Engineer: The target is the arsenical resistance operon trans-acting repressor ArsD, from the Terrabacteria group: MKKMIIYEPAMCCSTGLCGVGVDPELLRISTVLASLKKNGIEVERYNLTNAPHEFIKNVEVNQLISKGVDVLPVIVLDGKVVITKRYPTNDEFISMLNVPRSYLGEKPQPAAKDKVTPKNSGGYGCSGGKCC

The starting design is a 79-residue minibinder: NRRRRIRRIIRDIMREMRRFMRRLFRRNGARREERSFDRFVDNLEELIDDDPSDETLLRIFNLFLIIFEAFIKKVFKHQ

Predicted structure:
């Protein structure tokens, strides 16, 4: 089974704004990773703030960030760096992980989870009280 | 010995830079950044406590400097 690890920059979000509107790219990644997890595919995420040990332990990643943190995010697949400075596209997730497109939730698979109460199956925007 | 001296010097430098960053965050109301930076430094201090080789110690310090610069840029310039 292929193992993907995403090394991410420090800070709450790539824009530096936490708790206010989400960077669309980070929303896409969070959605894809959640859908992958529901389908039994777990992608590790290491954040510089919470897991600097992992950034020292991986020599290749450590050498890359020595050039500056704007090399992040860095994606490692089976121990090899495959992407720098950006997250994978949905097509790249499919090809690199050898998973069907349905695993990504690219089409709204509304509430494929067994529970969507108290929101409708599309619980977008208003979940967690963020829209108001 | 020499390794202990180098480690102490690095800890002293990191401590002074941490104090500077705390003042900067507080002056600018950057509480989230302060908490994130403090957690990062705490995690690096744990790695230093594990008695790393000179090479690993320098990697730890280099990582600290890289993140130090990134946080300063975040506080003063947001792009």
């Amino acid at each position: 089974m292929k193992k993907m690890i995403i090394y991410e920059p420090a800070m709450c979000c790539s824009t530096g704004l936490c708790g206010v509107g989400v960077d669309p790219e980070l929303l896409r990644i969070s959605t894809v990773l959640a859908s992958l997890k529901k389908n039994g595919i777990e992608v590790e995420r290491y954040n510089l703030t919470n897991a600097p040990h992992e950034f020292i332990k991986n020599v290749e990643v450590n050498q890359l960030i020595s050039k500056g943190v704007d090399v992040l995010p860095v994606i490692v697949l089976d121990g090899k760096v495959v992407i720098t400075k950006r997250y994978p596209t949905n097509d790249e997730f499919i090809s690199m992980l050898n998973v069907p497109r349905s695993y990504l939730g690219e089409k709204p698979q509304p509430a494929a989870k067994d529970k969507v109460t108290p929101k409708n199956s599309g619980g977008y925007g208003c979940s967690g009280g963020k829209c108001c | 010995n020499r390794r202990r001296r180098i480690r102490r010097i690095i800890r002293d430098i990191m401590r002074e830079m941490r104090r500077f960053m705390r003042r900067l965050f507080r002056r600018n109301g950057a509480r989230r950044e302060e908490r994130s930076f403090d957690r990062f430094v705490d995690n690096l201090e744990e790695l230093i406590d594990d008695d790393p080789s000179d090479e690993t110690l320098l990697r730890i310090f280099n990582l600290f400097l890289i993140i130090f610069e990134a946080f300063i840029k975040k506080v003063f310039k947001h792009q």

Analyst: All structures and binding outcomes here are computed predictions, and none is a laboratory measurement.

Engineer: Binder residue L63, in helix 3, sits against the target's L48, P52, I56 and I65. What is the impact of L63D on binding strength?

Analyst: Predicted binding strength drops sharply, and the mutant has no reliable docked position. Those target side chains form a hydrophobic patch, where burying a charged carboxylate is probably very costly.

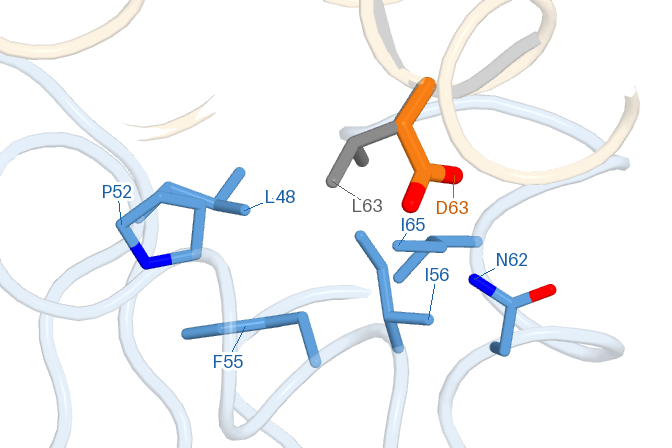
L63D near target L48, P52, I56 and I65, with the old side chain gray, the new one orange and target residues blue. Only one of the repeated predictions is pictured each time, with dashes for its possible hydrogen bonds; the description keeps to bonds found in a majority of the models.

Engineer: Does L63F, which puts an aromatic ring on that same patch, do anything to binding?

Analyst: Yes, it weakens predicted binding, though less than aspartate does. The placement is again uncertain. Being hydrophobic is evidently not enough, and a rigid ring may fit poorly where a branched leucine sits.

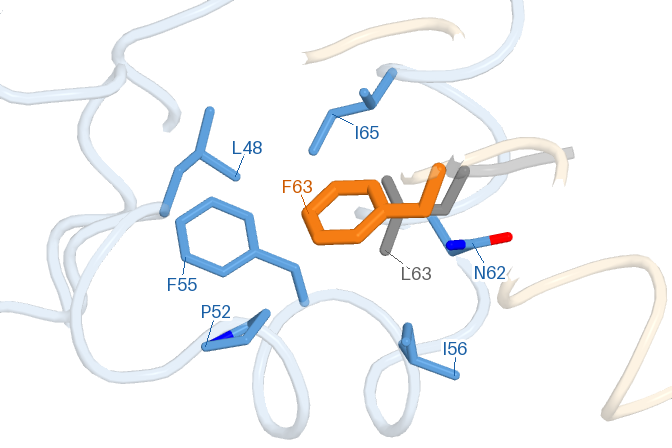
L63F among target L48, P52, I56 and I65.

Engineer: In binder helix 2, F40 rests on the target's P52. Does F40D compromise recognition?

Analyst: Yes, predicted recognition is severely compromised, with no dependable pose. Aromatic rings stack well on proline, and a short, charged aspartate probably cannot replace that surface.

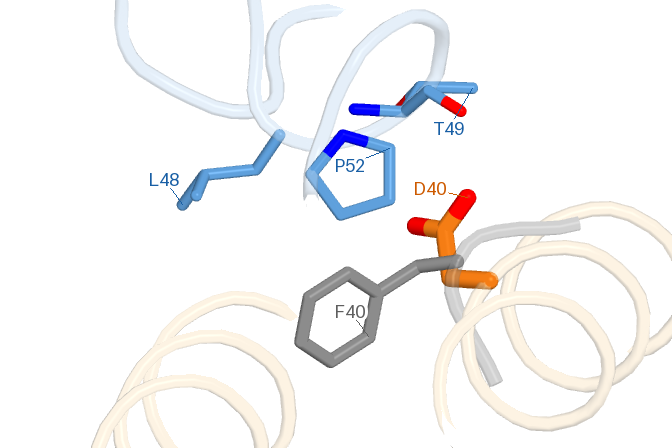
F40D beside target L48, T49 and P52.

Engineer: Back at the binder's L63, which touches target L48, P52, I56 and I65, how does L63Y affect binding strength?

Analyst: Computed binding strength decreases, and the docking is unresolved. With both aromatics falling short and aspartate faring worse still, this site seems to need a nonpolar side chain of about leucine's size and shape.

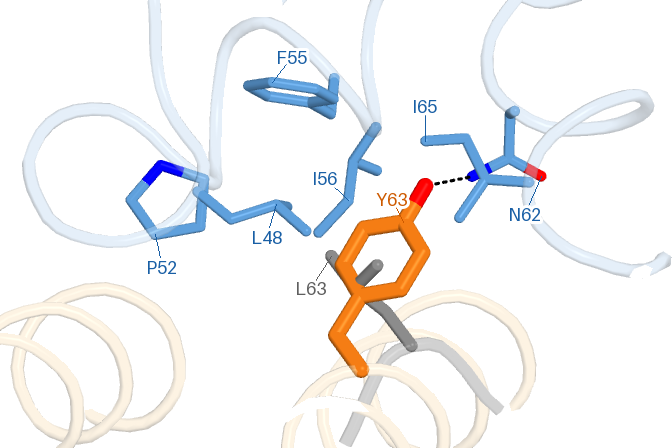
L63Y among target L48, P52, I56 and I65.

Engineer: The binder's R59, in helix 3, leans on target V59. Does R59Y make any difference?

Analyst: Yes, it greatly weakens predicted binding, leaving no trustworthy pose. Arginine can lay its flexible stem on a nonpolar surface while its tip stays solvated or donates hydrogen bonds. A stiff tyrosine may be unable to do the same here.

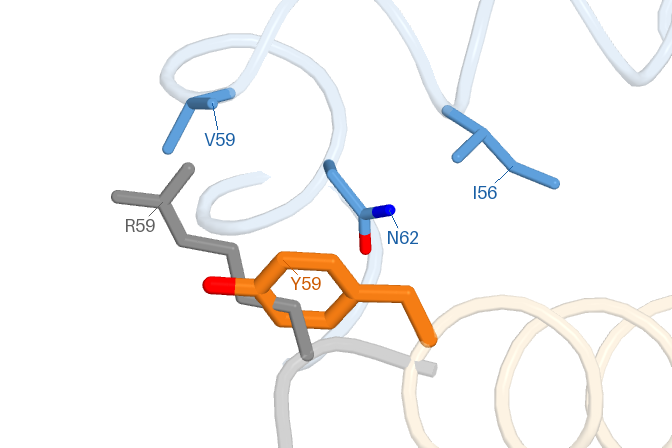
R59Y near target I56, V59 and N62.

Engineer: Does F40N, a neutral replacement for the binder ring lying on target P52, compromise recognition?

Analyst: Yes, badly, according to the prediction, and the binder again has no settled position. Since asparagine suffers as aspartate does, losing the large nonpolar ring is a likelier cause than charge alone.

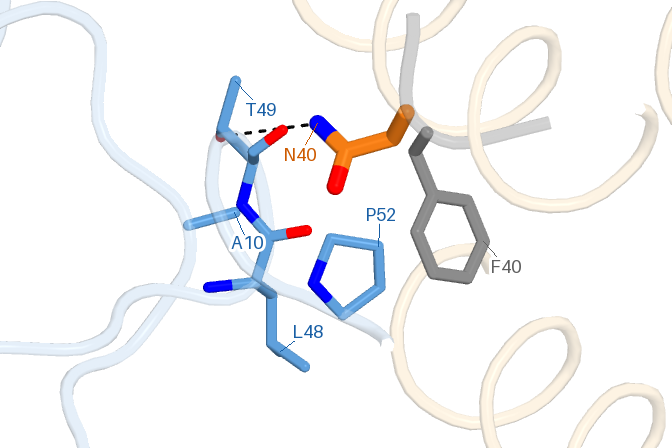
F40N near target A10, L48, T49 and P52.

Engineer: L58, in binder helix 3, has no steady contact with the target. What does L58R do to binding strength?

Analyst: Predicted binding strength increases, and this mutant becomes the template. R58 makes no steady contact either, but its binder neighbor R59 gains a hydrogen bond to the backbone of target I56 and packs against target N62. The benefit looks indirect, perhaps a small shift in how the helix sits.

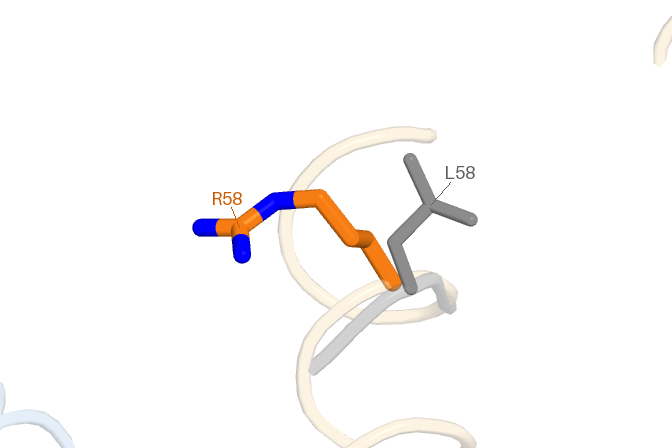
L58R, with no target residue close enough to be drawn.

Engineer: In this template, R39 of helix 2 touches the target's T49 and N50. Does R39W change binding at all?

Analyst: Yes, it is predicted to weaken it. Tryptophan touches the same residues, so the contacts don't explain the loss. This polar target loop may suit a flexible, positively charged side chain better than a bulky ring.

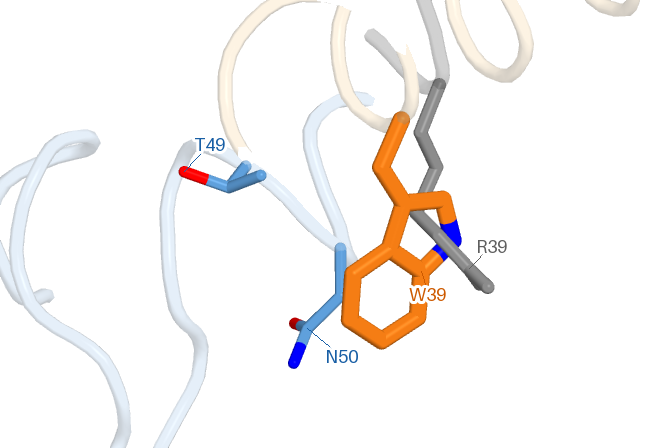
R39W beside target T49 and N50.

Engineer: The binder's L47, also in helix 2, contacts target H53. Does L47Y compromise recognition?

Analyst: No, predicted recognition improves, and the template now carries L47Y along with L58R. Tyrosine keeps the H53 contact and also reaches target I56. Elsewhere, binder N43 gains a hydrogen bond to the backbone of target N50, and binder F71 regains a contact with target A10 seen in the starting design. The longer ring probably covers more of the target helix, while its hydroxyl can remain near water.

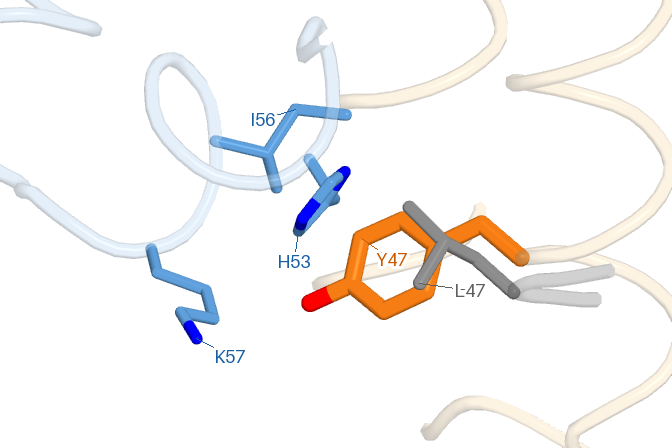
L47Y beside target H53, I56 and K57.

Engineer: I66, in binder helix 3, lies against the target's S66. What is the impact of I66V?

Analyst: Predicted binding strength is essentially unaffected, so the template keeps isoleucine. Valine touches target S66 and also G68. Against such small residues, isoleucine's extra carbon seems to add little.

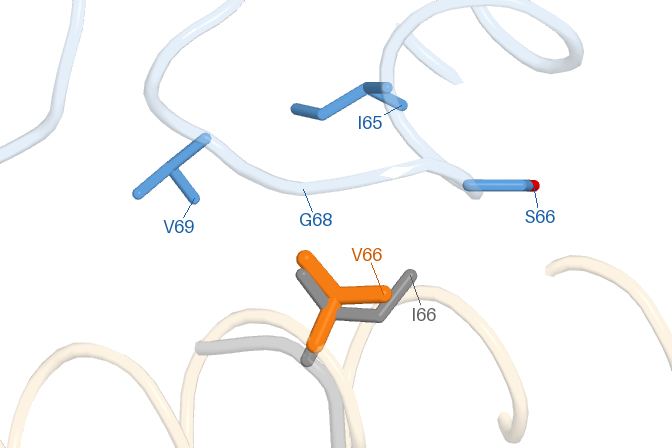
I66V near target I65, S66, G68 and V69.

Engineer: The binder's R39 now touches just T49 on the target. Does reversing its charge with R39D do anything?

Analyst: Yes, it weakens computed binding. Aspartate still touches T49, but binder N43 loses its hydrogen bond to the target's N50 backbone, and binder R59 loses contact with target N62. Tryptophan and aspartate both lack arginine's flexible reach and positive charge, so either property could matter.

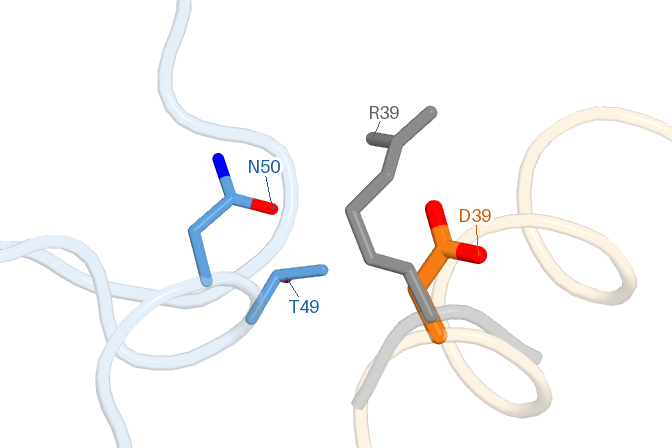
R39D beside target T49 and N50.

Engineer: L44, in binder helix 2, packs against target P52. Does L44V compromise recognition?

Analyst: Yes, predicted recognition suffers heavily, and no convincing pose emerges. Valine is shorter and may leave a gap over the proline. It also branches next to the backbone, which is less favorable in a helix.

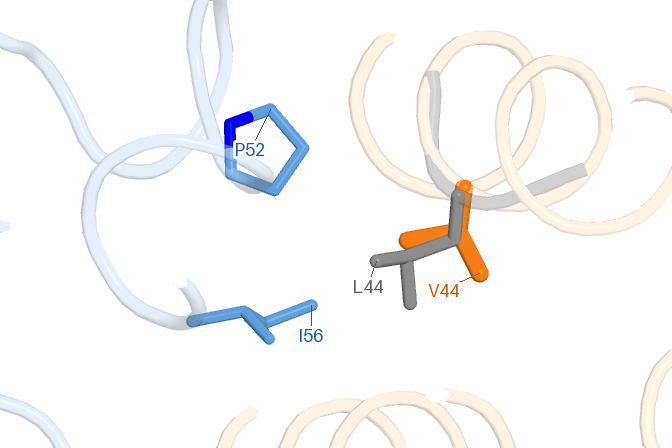
L44V near target P52 and I56.

Engineer: In binder helix 3, I67 contacts the target's L48. How does I67V affect binding strength?

Analyst: Modelled binding strength increases, and I67V joins L58R and L47Y in the template. Valine keeps the L48 contact, and binder F40 now packs on that leucine too. Trimming a carbon may let the binder settle more closely around it.

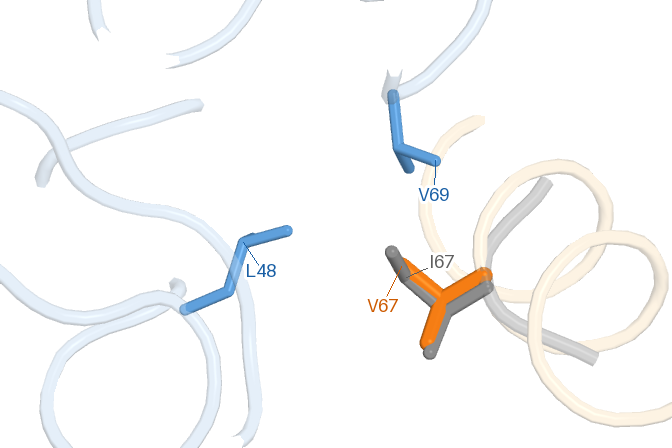
I67V beside target L48 and V69.

Engineer: With V67 next door, the binder's I66 touches target S66 and G68. Does I66V do anything in this setting?

Analyst: Not really, it's neutral in the prediction, and isoleucine stays. Valine makes the same contacts, so this position appears to accept either side chain.

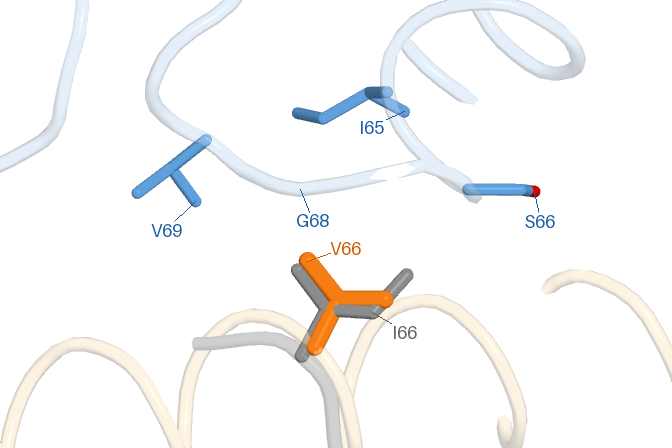
I66V in the V67 template, near target I65, S66, G68 and V69.

Engineer: K73, toward the end of binder helix 3, has no lasting target contact. Does K73R compromise recognition?

Analyst: No, predicted recognition is about the same, and lysine is retained. Arginine only grazes the target's D70. The charges are complementary, but so marginal a contact probably contributes little.

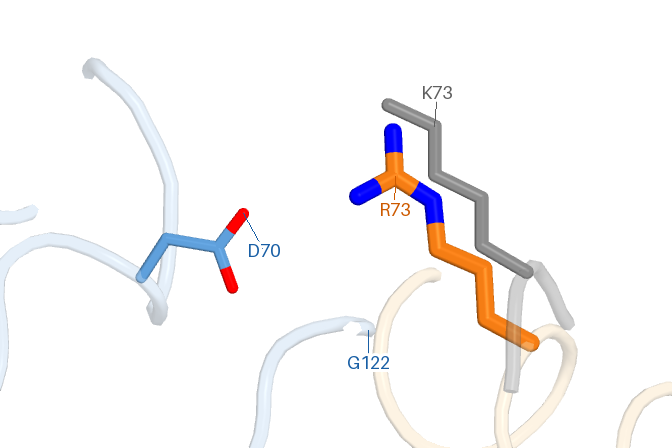
K73R near target D70 and G122.

Engineer: L24, in binder helix 1, makes no steady contact with the target. What is the impact of L24F?

Analyst: Computed binding strength hardly changes, so the substitution is not kept. Phenylalanine doesn't engage the target either, which likely leaves its larger surface with nothing to add.

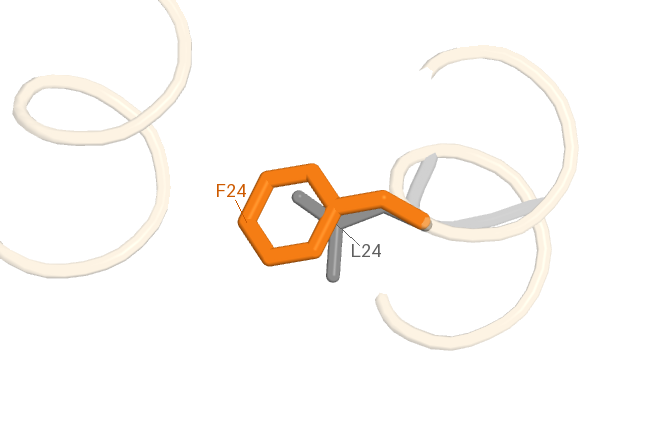
L24F, with no target residue near enough to show.

Engineer: The binder's E69, in helix 3, also lacks a steady target contact. Does E69R do anything to binding?

Analyst: Not really, the prediction is neutral and the template stands. Arginine finds no steady partner on the target, suggesting that charge at this position matters little.

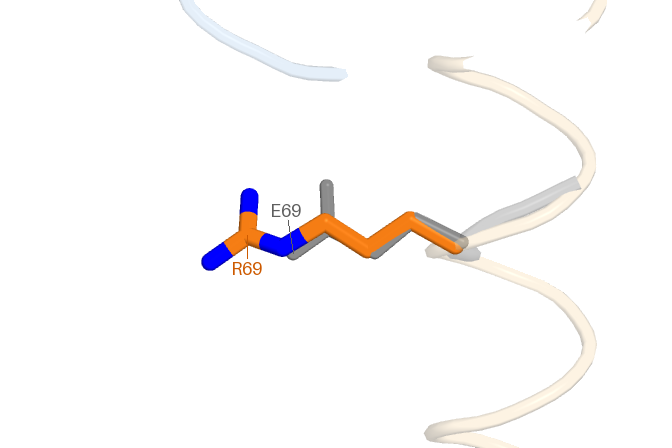
E69R, with no target residue within drawing range.

Engineer: N28, in binder helix 1, holds no contact with the target. Does N28H compromise recognition?

Analyst: No, modelled recognition is unaffected, and asparagine remains. Histidine also stays off the interface, so exchanging these polar side chains probably changes little that the target encounters.

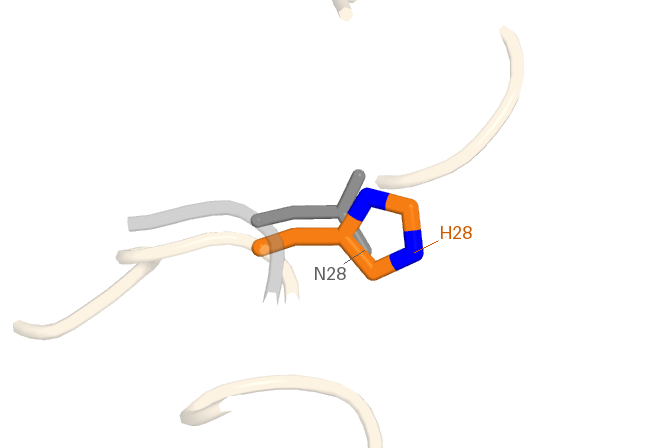
N28H, with no target residue close enough to appear.

Engineer: F61, in binder helix 3, has no consistent target contact. How does F61L affect binding strength?

Analyst: Predicted binding strength is roughly unchanged, so phenylalanine stays. Leucine makes no steady contact either, and it presumably preserves enough nonpolar bulk for the binder's own packing.

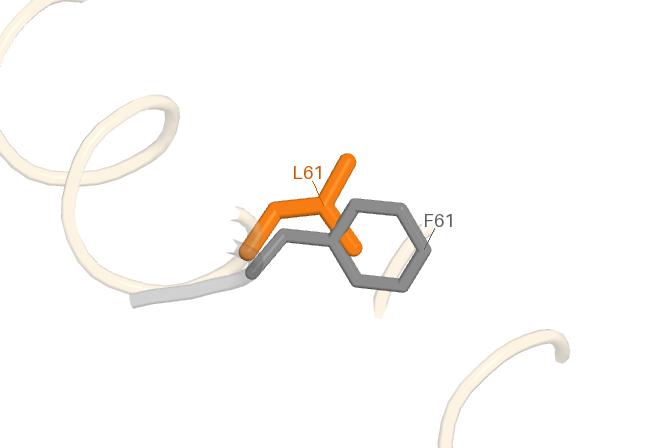
F61L, with no nearby target residue drawn.

Engineer: Which design comes out best overall?

Analyst: The template carrying L47Y, L58R and I67V. Its predicted binding is far better than the starting design's, and its interface is modelled with confidence. Its sequence is: NRRRRIRRIIRDIMREMRRFMRRLFRRNGARREERSFDRFVDNLEEYIDDDPSDETLRRIFNLFLIVFEAFIKKVFKHQ

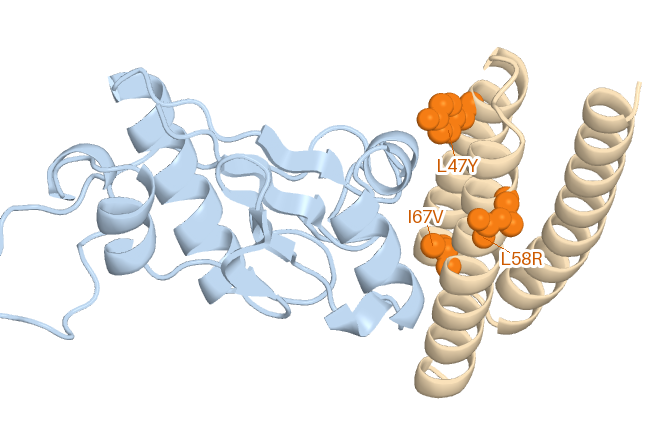
The whole final complex, with the target pale blue, the binder pale orange and the side chains that differ from the start as orange spheres.

Engineer: What does this target want from a binder?

Analyst: The predictions favor closely fitted nonpolar side chains, from binder helices 2 and 3, over the target's L48, P52, I56 and I65. Binder L63 sits at the center, with F40 and L44 covering target P52. Valine suits position 67, against target L48, and tyrosine suits position 47, where it spans target H53 and I56.

Around that core, the predictions favor arginine at binder position 39, by target T49, and at 59, by target I56 and N62. Arginine at 58 appears to help indirectly. In the final model, binder N43 and S36 hydrogen-bond to target T49, while binder R32, E33, S36, F71 and K74 gather around target M11, though no mutant probes those positions.

The substitutions to avoid, on these predictions, are small polar residues at binder position 40, aspartate or aromatic rings at 63, valine at 44, tyrosine at 59, and tryptophan or aspartate at 39. Position 66 accepts isoleucine or valine, and the substitutions at 24, 28, 61, 69 and 73 make little computed difference.